# A minibinder at the aromatic patch of an SH3b domain-containing protein

This site on an SH3b domain-containing protein posed a mixed chemical problem: aromatic side chains, which favor burial, lay among charged groups, which need water or polar partners. The starting design was a 65-residue helical minibinder.

Target sequence: MPTLQDKYAELIAAASAGGTTNLQVRTQDNVLYIDGVVPTGETKDQLWNIYDKIDPDFRSADLVLNLDVSPAAPSTKFKVTTESSNLNIRKGPGTDQPIIGKAAHHSEVTLLSRYNSEWALIRSANNEEGYCSLKYLTAI

Starting binder: QSDKRMFRRALKKAKAKAKAKGESEEEITALLEEIMPNMLRLIGSRSEETYKEMVAIIEEVLAQQ

Predicted starting complex, target first:
């Protein structure tokens, strides 16, 4: 059985060659997460065309393709602006995803990729990487 | 918009395949509704806005001839 990175190798290569910034590829619980920022909607359309070749029936449950189209630089520093608690760092984007760490209250995190309007892949001050809610992150 | 273009195309393809097999309108509806959770997972969305957009796209595709 090929690895998930082998299965999606053409997609990963095209994302890299297409100018995706902050490109992150990780496998978690038999799901491949591809995060990053693509330069244009056309670039993202091309990546969807490649996905369509790999899984033409859209039935696979083993990929999350989280690529934002950017007019701006993808790397930005953020502060954890929770009221008092530490911010959960999760394996994947969602409150249903396992907590794998904490980003300290008031600490600085690096936004690696914006997953959607609610979630982002971050690197904590302790070099832990995972998904955090954007609700509690403020750009500095 | 790229994600919505992809969703619409994938749903139209699934509908066309089902029609070619002679599946009923009800079977086609069930198929498209079954595919939707996987499409939402694929783009990693948990937002109500995205869910509503997907429902609207399914309704749009079902209304086509």
């Amino acid at each position: 059985m090929p690895t998930l990175q082998d299965k999606y190798a053409e997609l990963i290569a095209a994302a890299s060659a297409g100018g995706t910034t902050n490109l992150q590829v990780r496998t978690q619980d038999n799901v491949l997460y591809i995060d990053g920022v693509v330069p244009t909607g056309e670039t993202k359309d091309q990546l969807w065309n490649i996905y369509d070749k790999i899984d033409p029936d859209f039935r696979s449950a083993d990929l999350v393709l989280n690529l934002d189209v950017s007019p701006a630089a993808p790397s930005t520093k953020f502060k954890v602006t929770t009221e008092s608690s530490n911010l959960n760092i999760r394996k994947g984007p969602g409150t249903d995803q396992p907590i794998i760490g904490k980003a300290a209250h008031h600490s600085e995190v690096t936004l690696l990729s914006r997953y959607n309007s609610e979630w982002a892949l971050i690197r904590s001050a302790n070099n832990e990487e995972g998904y955090c809610s954007l609700k509690y992150l403020t750009a500095i | 918009q790229s994600d919505k273009r992809m969703f619409r195309r994938a749903l139209k393809k699934a509908k066309a395949k089902a029609k070619a097999k002679g599946e009923s309108e009800e079977e086609i509806t069930a198929l498209l509704e079954e595919i939707m959770p996987n499409m939402l997972r694929l783009i990693g969305s948990r937002s109500e806005e995205t869910y509503k957009e997907m429902v609207a796209i399914i309704e749009e595709v079902l209304a086509q001839q």

All structures were modelled, so every binding effect is a prediction rather than a measurement. Each candidate was made from, and compared with, the template, the best design at that point. Residues are the binder's unless assigned to the target.

## Helices 1 and 2

The first candidate carried L31Y/I35F/M39K/R41H in helix 2. M39 had rested on target F58, while the others only grazed the target's 58–64 stretch. With these edits present, the predicted hold loosened greatly. No reliable pose emerged; a charge beside F58 was one possible cause.

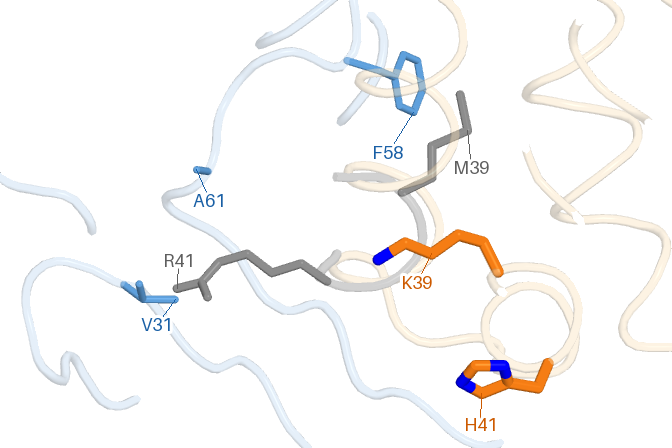
R41H and M39K (old side chains gray, new orange) overlaid on the template pose near target V31, F58 and A61 (blue). The close-ups each come from a single predicted structure, whose polar contacts are dashed; the description keeps to bonds found in a majority of the models.

S2W/K13M altered helix 1, where S2 had touched target K44 and hydrogen-bonded to D45, and K13 had bound target D52 and the P56 backbone. The pair was a severe downgrade to predicted binding. The complex could not be modelled confidently, perhaps because both polar anchors were gone.

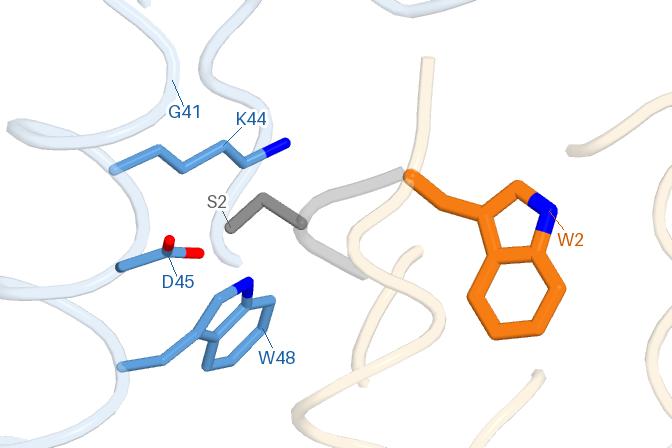
S2W overlaid on the template pose near target G41, K44, D45 and W48.

Next came Q1S/M6F/A10V/K13R. Q1 had no steady partner, M6 lay against target W48 and F58, A10 against F58, and K13 paired with D52. The set helped predicted binding and became the template. F6 additionally reached target Y51 and D52, V10 and R13 kept their predecessors' contacts, and I35 met F58. Fuller packing may have contributed, but no edit was isolated.

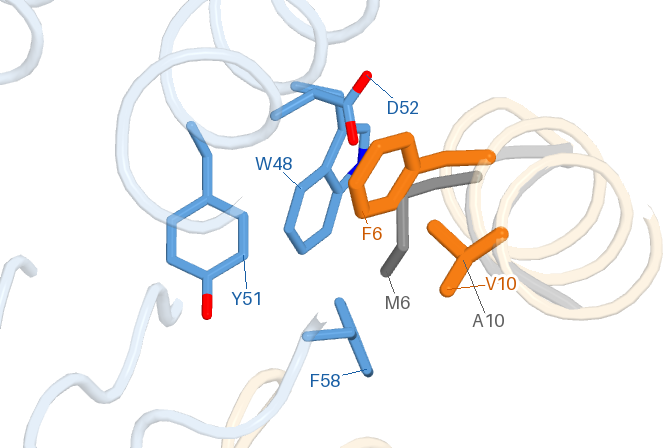
M6F and A10V with target W48, Y51, D52 and F58.

## The aromatic patch and its charged rim

F7H/I43R replaced two residues lying on target W48, with F7 also covering F58. Adding these edits was expected to make binding much weaker. No dependable pose remained, plausibly because polar groups suited this ring surface poorly.

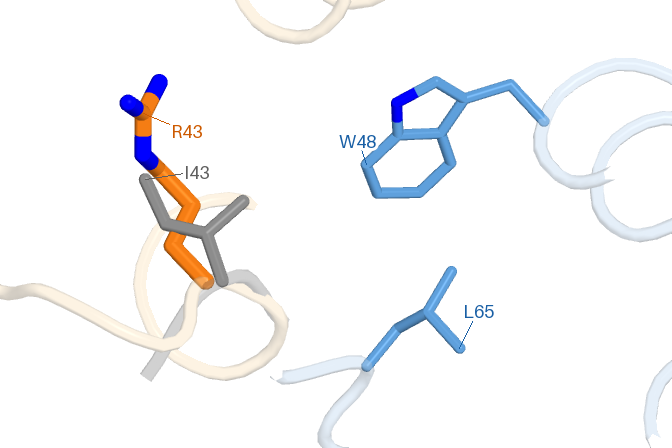
I43R overlaid on the template pose near target W48 and L65.

R5I/R13S changed the arginines paired with target D45 and D52, respectively. Given these edits, the model expected sharply diminished binding. The pose was unresolved, and neither replacement could have formed a salt bridge.

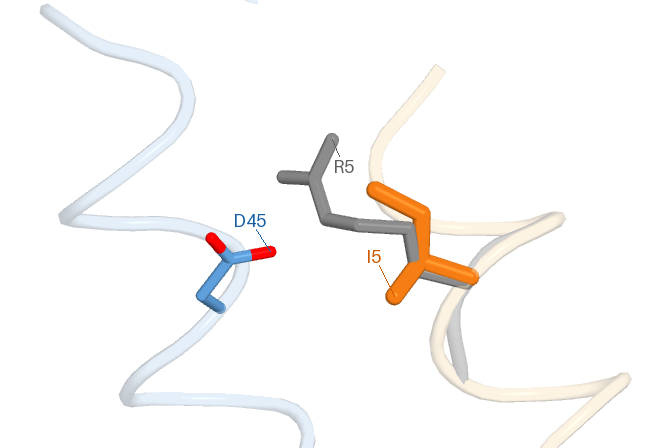
R5I overlaid on the template pose near target D45.

In K17V/R41L, the lysine had paired with target D57 and the arginine had leaned on A61. The predicted grip slackened greatly. No credible complex formed; losing positive charge beside an acidic loop may have mattered.

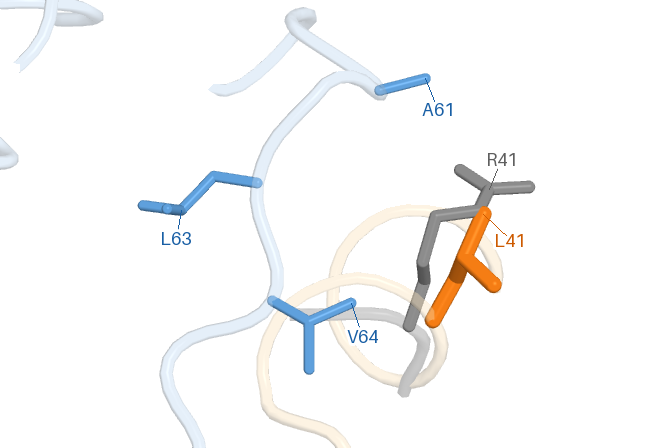
R41L overlaid on the template pose near target A61, L63 and V64.

F7V alone replaced the ring lying on target W48 and F58. It was a downgrade to predicted binding. V7 made no steady contact, suggesting that valine was too short.

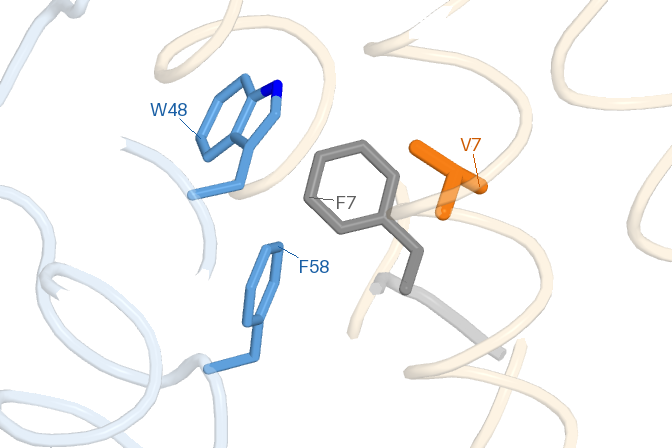
F7V with target W48 and F58.

R5V/F6L/K17R/R41N altered the partners of target D45, the aromatic patch, D57 and A61, respectively. The combination badly hurt predicted binding. In a shifted pose, R17 kept D57 and N41 met target V64 and L65, but V5 lost contact and L6 retained only W48. D3 also left target K44 and approached the like-charged D45, a probable penalty.

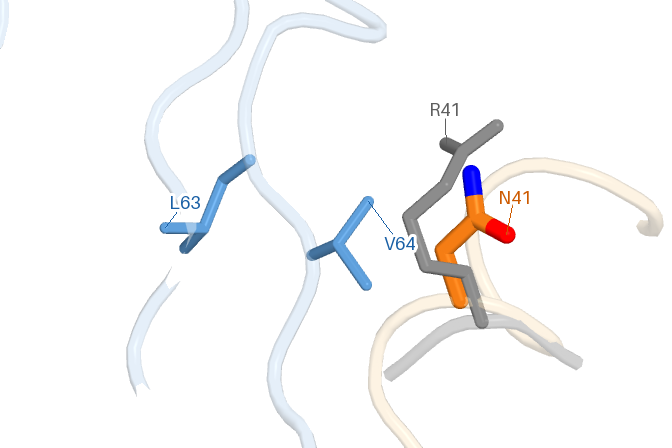
R41N near target L63 and V64, with the old binder overlaid on the new pose.

## Around target W48

F7Q/L42I changed the ring at position 7 and a leucine that touched target W48, Y51, F58 and L63 and bonded backbone to backbone with L65. Together they were expected to make binding far weaker. No trustworthy pose resulted. In light of F7V, losing the ring was a plausible cause.

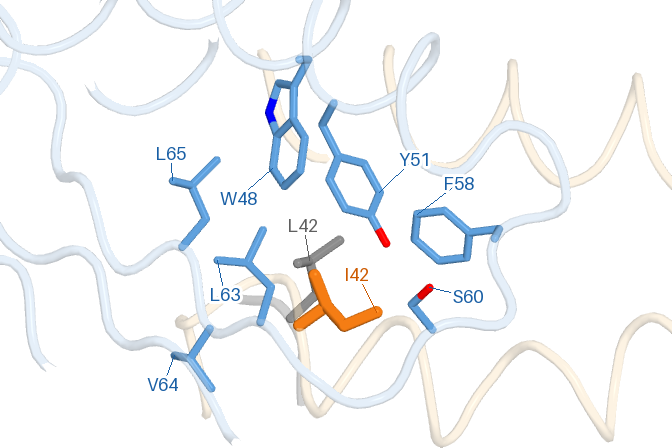
L42I overlaid on the template pose near target W48, Y51, F58, L63 and L65.

L42M replaced that same leucine alone. The model expected essentially unaltered binding, and the template stayed. M42 lost target L63 but kept the aromatic contacts and backbone bond, while R5 reached target K77 and I140. Another hydrophobic chain apparently served about as well.

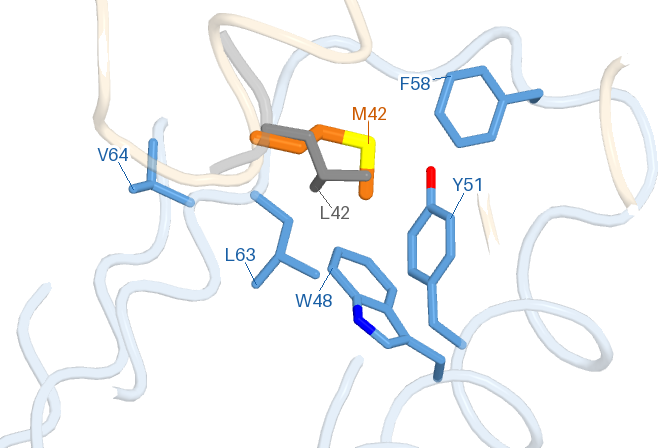
L42M near target W48, Y51, F58 and L63, with the old binder overlaid on the new pose.

D3E lengthened an acid that paired with target K44 and both touched and hydrogen-bonded to W48. With it present, the predicted hold loosened markedly. E3 kept the salt bridge but lost the hydrogen bond, and S2 lost target K44 and the D45 backbone. The extra methylene probably disturbed a closely spaced network.

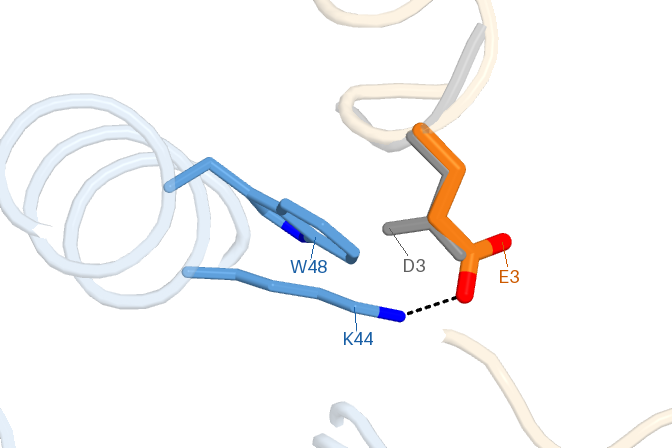
D3E near target K44 and W48, with the old binder overlaid on the new pose.

I43A shortened a side chain resting on target W48. It was a major downgrade to predicted binding. A43 had no lasting contact and likely left the indole less covered.

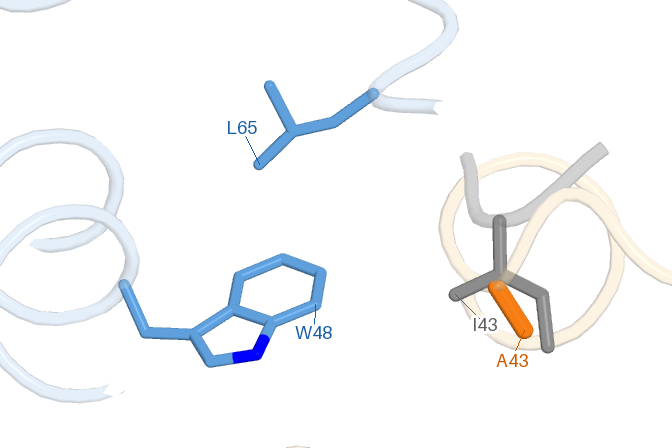
I43A with target W48 and L65.

F6M restored the original residue in place of a ring touching target W48, Y51, D52 and F58. It helped predicted binding and was carried forward. M6 kept all but Y51, and R5 gained target K77 and I140, although the K17 salt bridge and I35 contact disappeared. A flexible chain may have seated the helix better. The earlier gain therefore probably arose within Q1S/A10V/K13R.

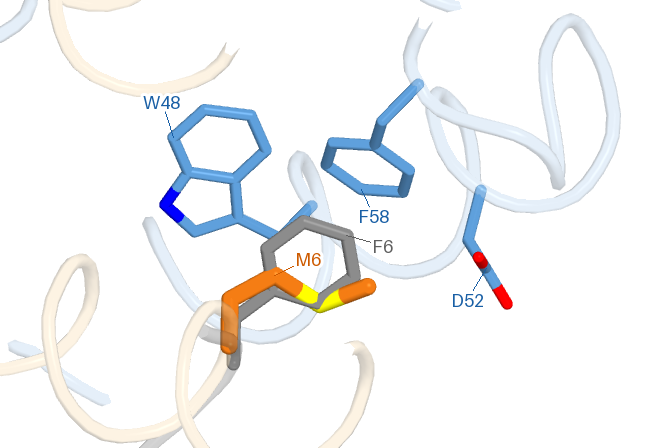
F6M near target W48, D52 and F58, with the old binder overlaid on the new pose.

## The edges of the interface

S1N/R5Y/E34Q/R41Q came next. S1 and R5 had bonded to the target I140 backbone, R5 also met D45 and K77, E34 skimmed R59, and R41 engaged S60 and A61. Adding the set was expected to weaken binding greatly. The pose shifted, placing N1 at target E129 and Y5 on G92, P93 and Y131. These contacts apparently did not offset the lost bonds to D45 and S60.

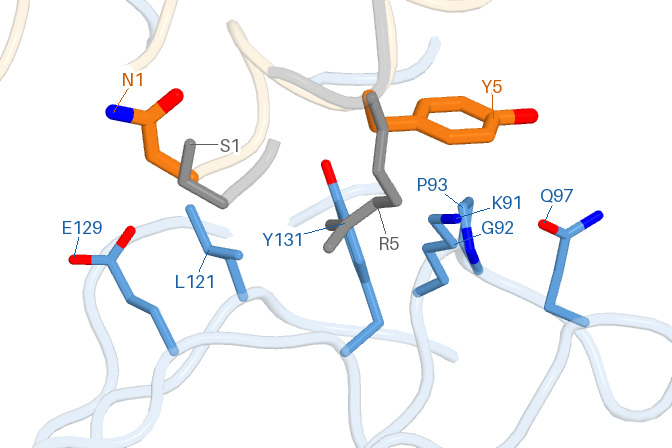
R5Y and S1N near target G92, P93, E129 and Y131, with the old binder overlaid on the new pose.

R9T replaced a hydrogen-bond partner of target N49. The model expected diminished binding. T9 held no steady contact, presumably for lack of reach.

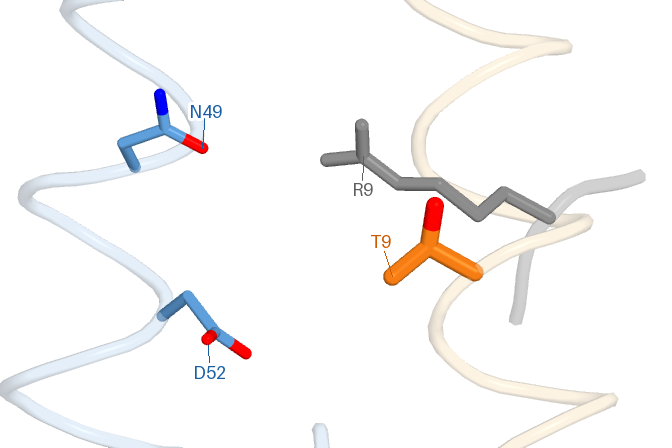
R9T with target N49 and D52.

L42I/G44N changed the leucine on the aromatic patch and a loop glycine that scarcely met target V64. With both present, the predicted hold tightened, and this candidate became the template. I42 kept target W48, Y51 and the L65 backbone bond but lost F58 and L63, while N44 lay against V64 and N66. That added surface may explain the gain, though neither edit was tested alone. Isoleucine's acceptability here cast further suspicion on F7Q in the earlier pair.

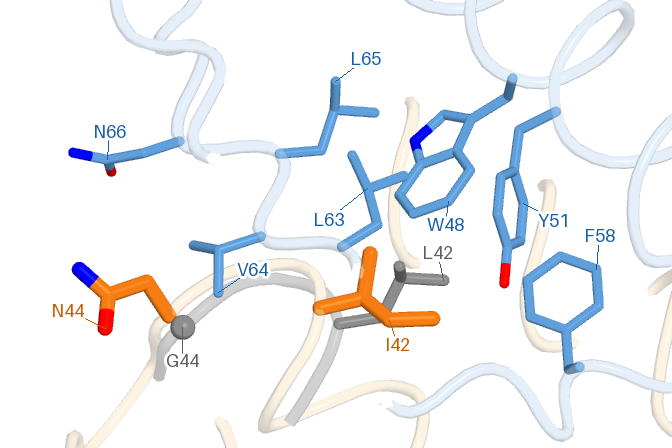
L42I and G44N with target W48, Y51, F58, V64, L65 and N66.

S2N replaced the serine that touched target K44 and bonded to both the side chain and backbone of D45. It was a steep downgrade to predicted binding. N2 kept K44 and the side-chain bond but traded the D45 backbone for that of target G41, and I42 gained F58. Serine's compact geometry seemed important, although the contacts did not fully explain so large a loss.

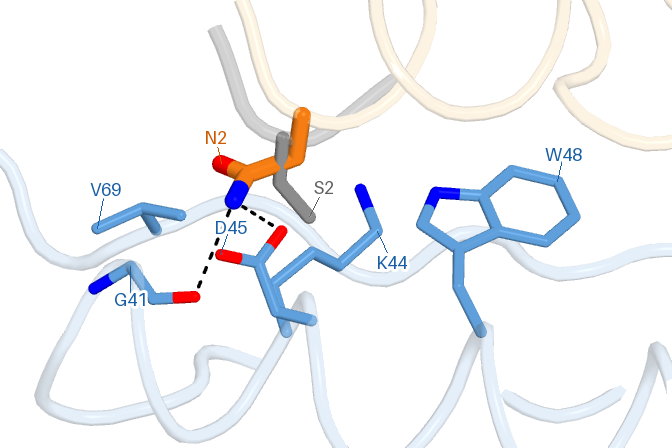
S2N with target G41, K44, D45 and W48.

## What the target favors

The best design carried Q1S/A10V/K13R/L42I/G44N. It was predicted to bind far better than the start, with a confidently modelled interface.

Final binder: SSDKRMFRRVLKRAKAKAKAKGESEEEITALLEEIMPNMLRIINSRSEETYKEMVAIIEEVLAQQ

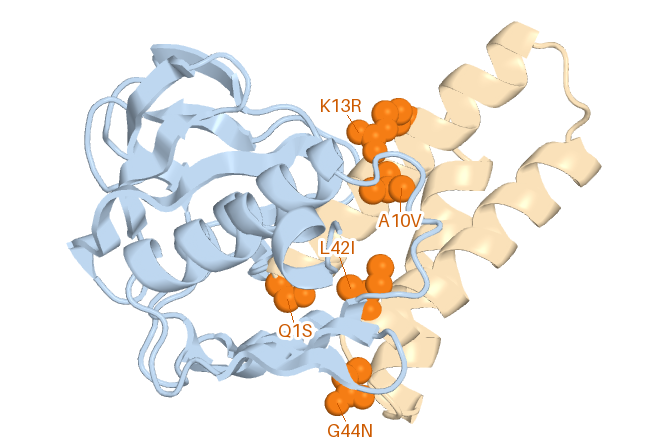
The final complex, with the target pale blue, the binder pale orange and side chains that differ from the start as orange spheres.

The predictions favored hydrophobic cover over target W48, Y51 and F58, supplied by M6, V10, M39, I42 and I43. Methionine outperformed phenylalanine at position 6, whereas position 42 accepted leucine, methionine or, alongside N44, isoleucine. Phenylalanine remained preferred at position 7, although it was not a steady contact in the final model.

At the rim, the models favored short polar S2 and D3 against target K44, D45 and W48, and long R9 reaching N49. R5 and R13 supplied positive charge to target D45 and D52, though they were only replaced in combinations. N38, R41 and the backbone of I42 bonded to the target's 58–65 backbone, with N44 extending the interface to N66.

The predictions argued against enlarging positions 2 or 3, shortening positions 7, 9 or 43 and, less directly, removing the rim's positive charges or placing polar side chains on the aromatic patch.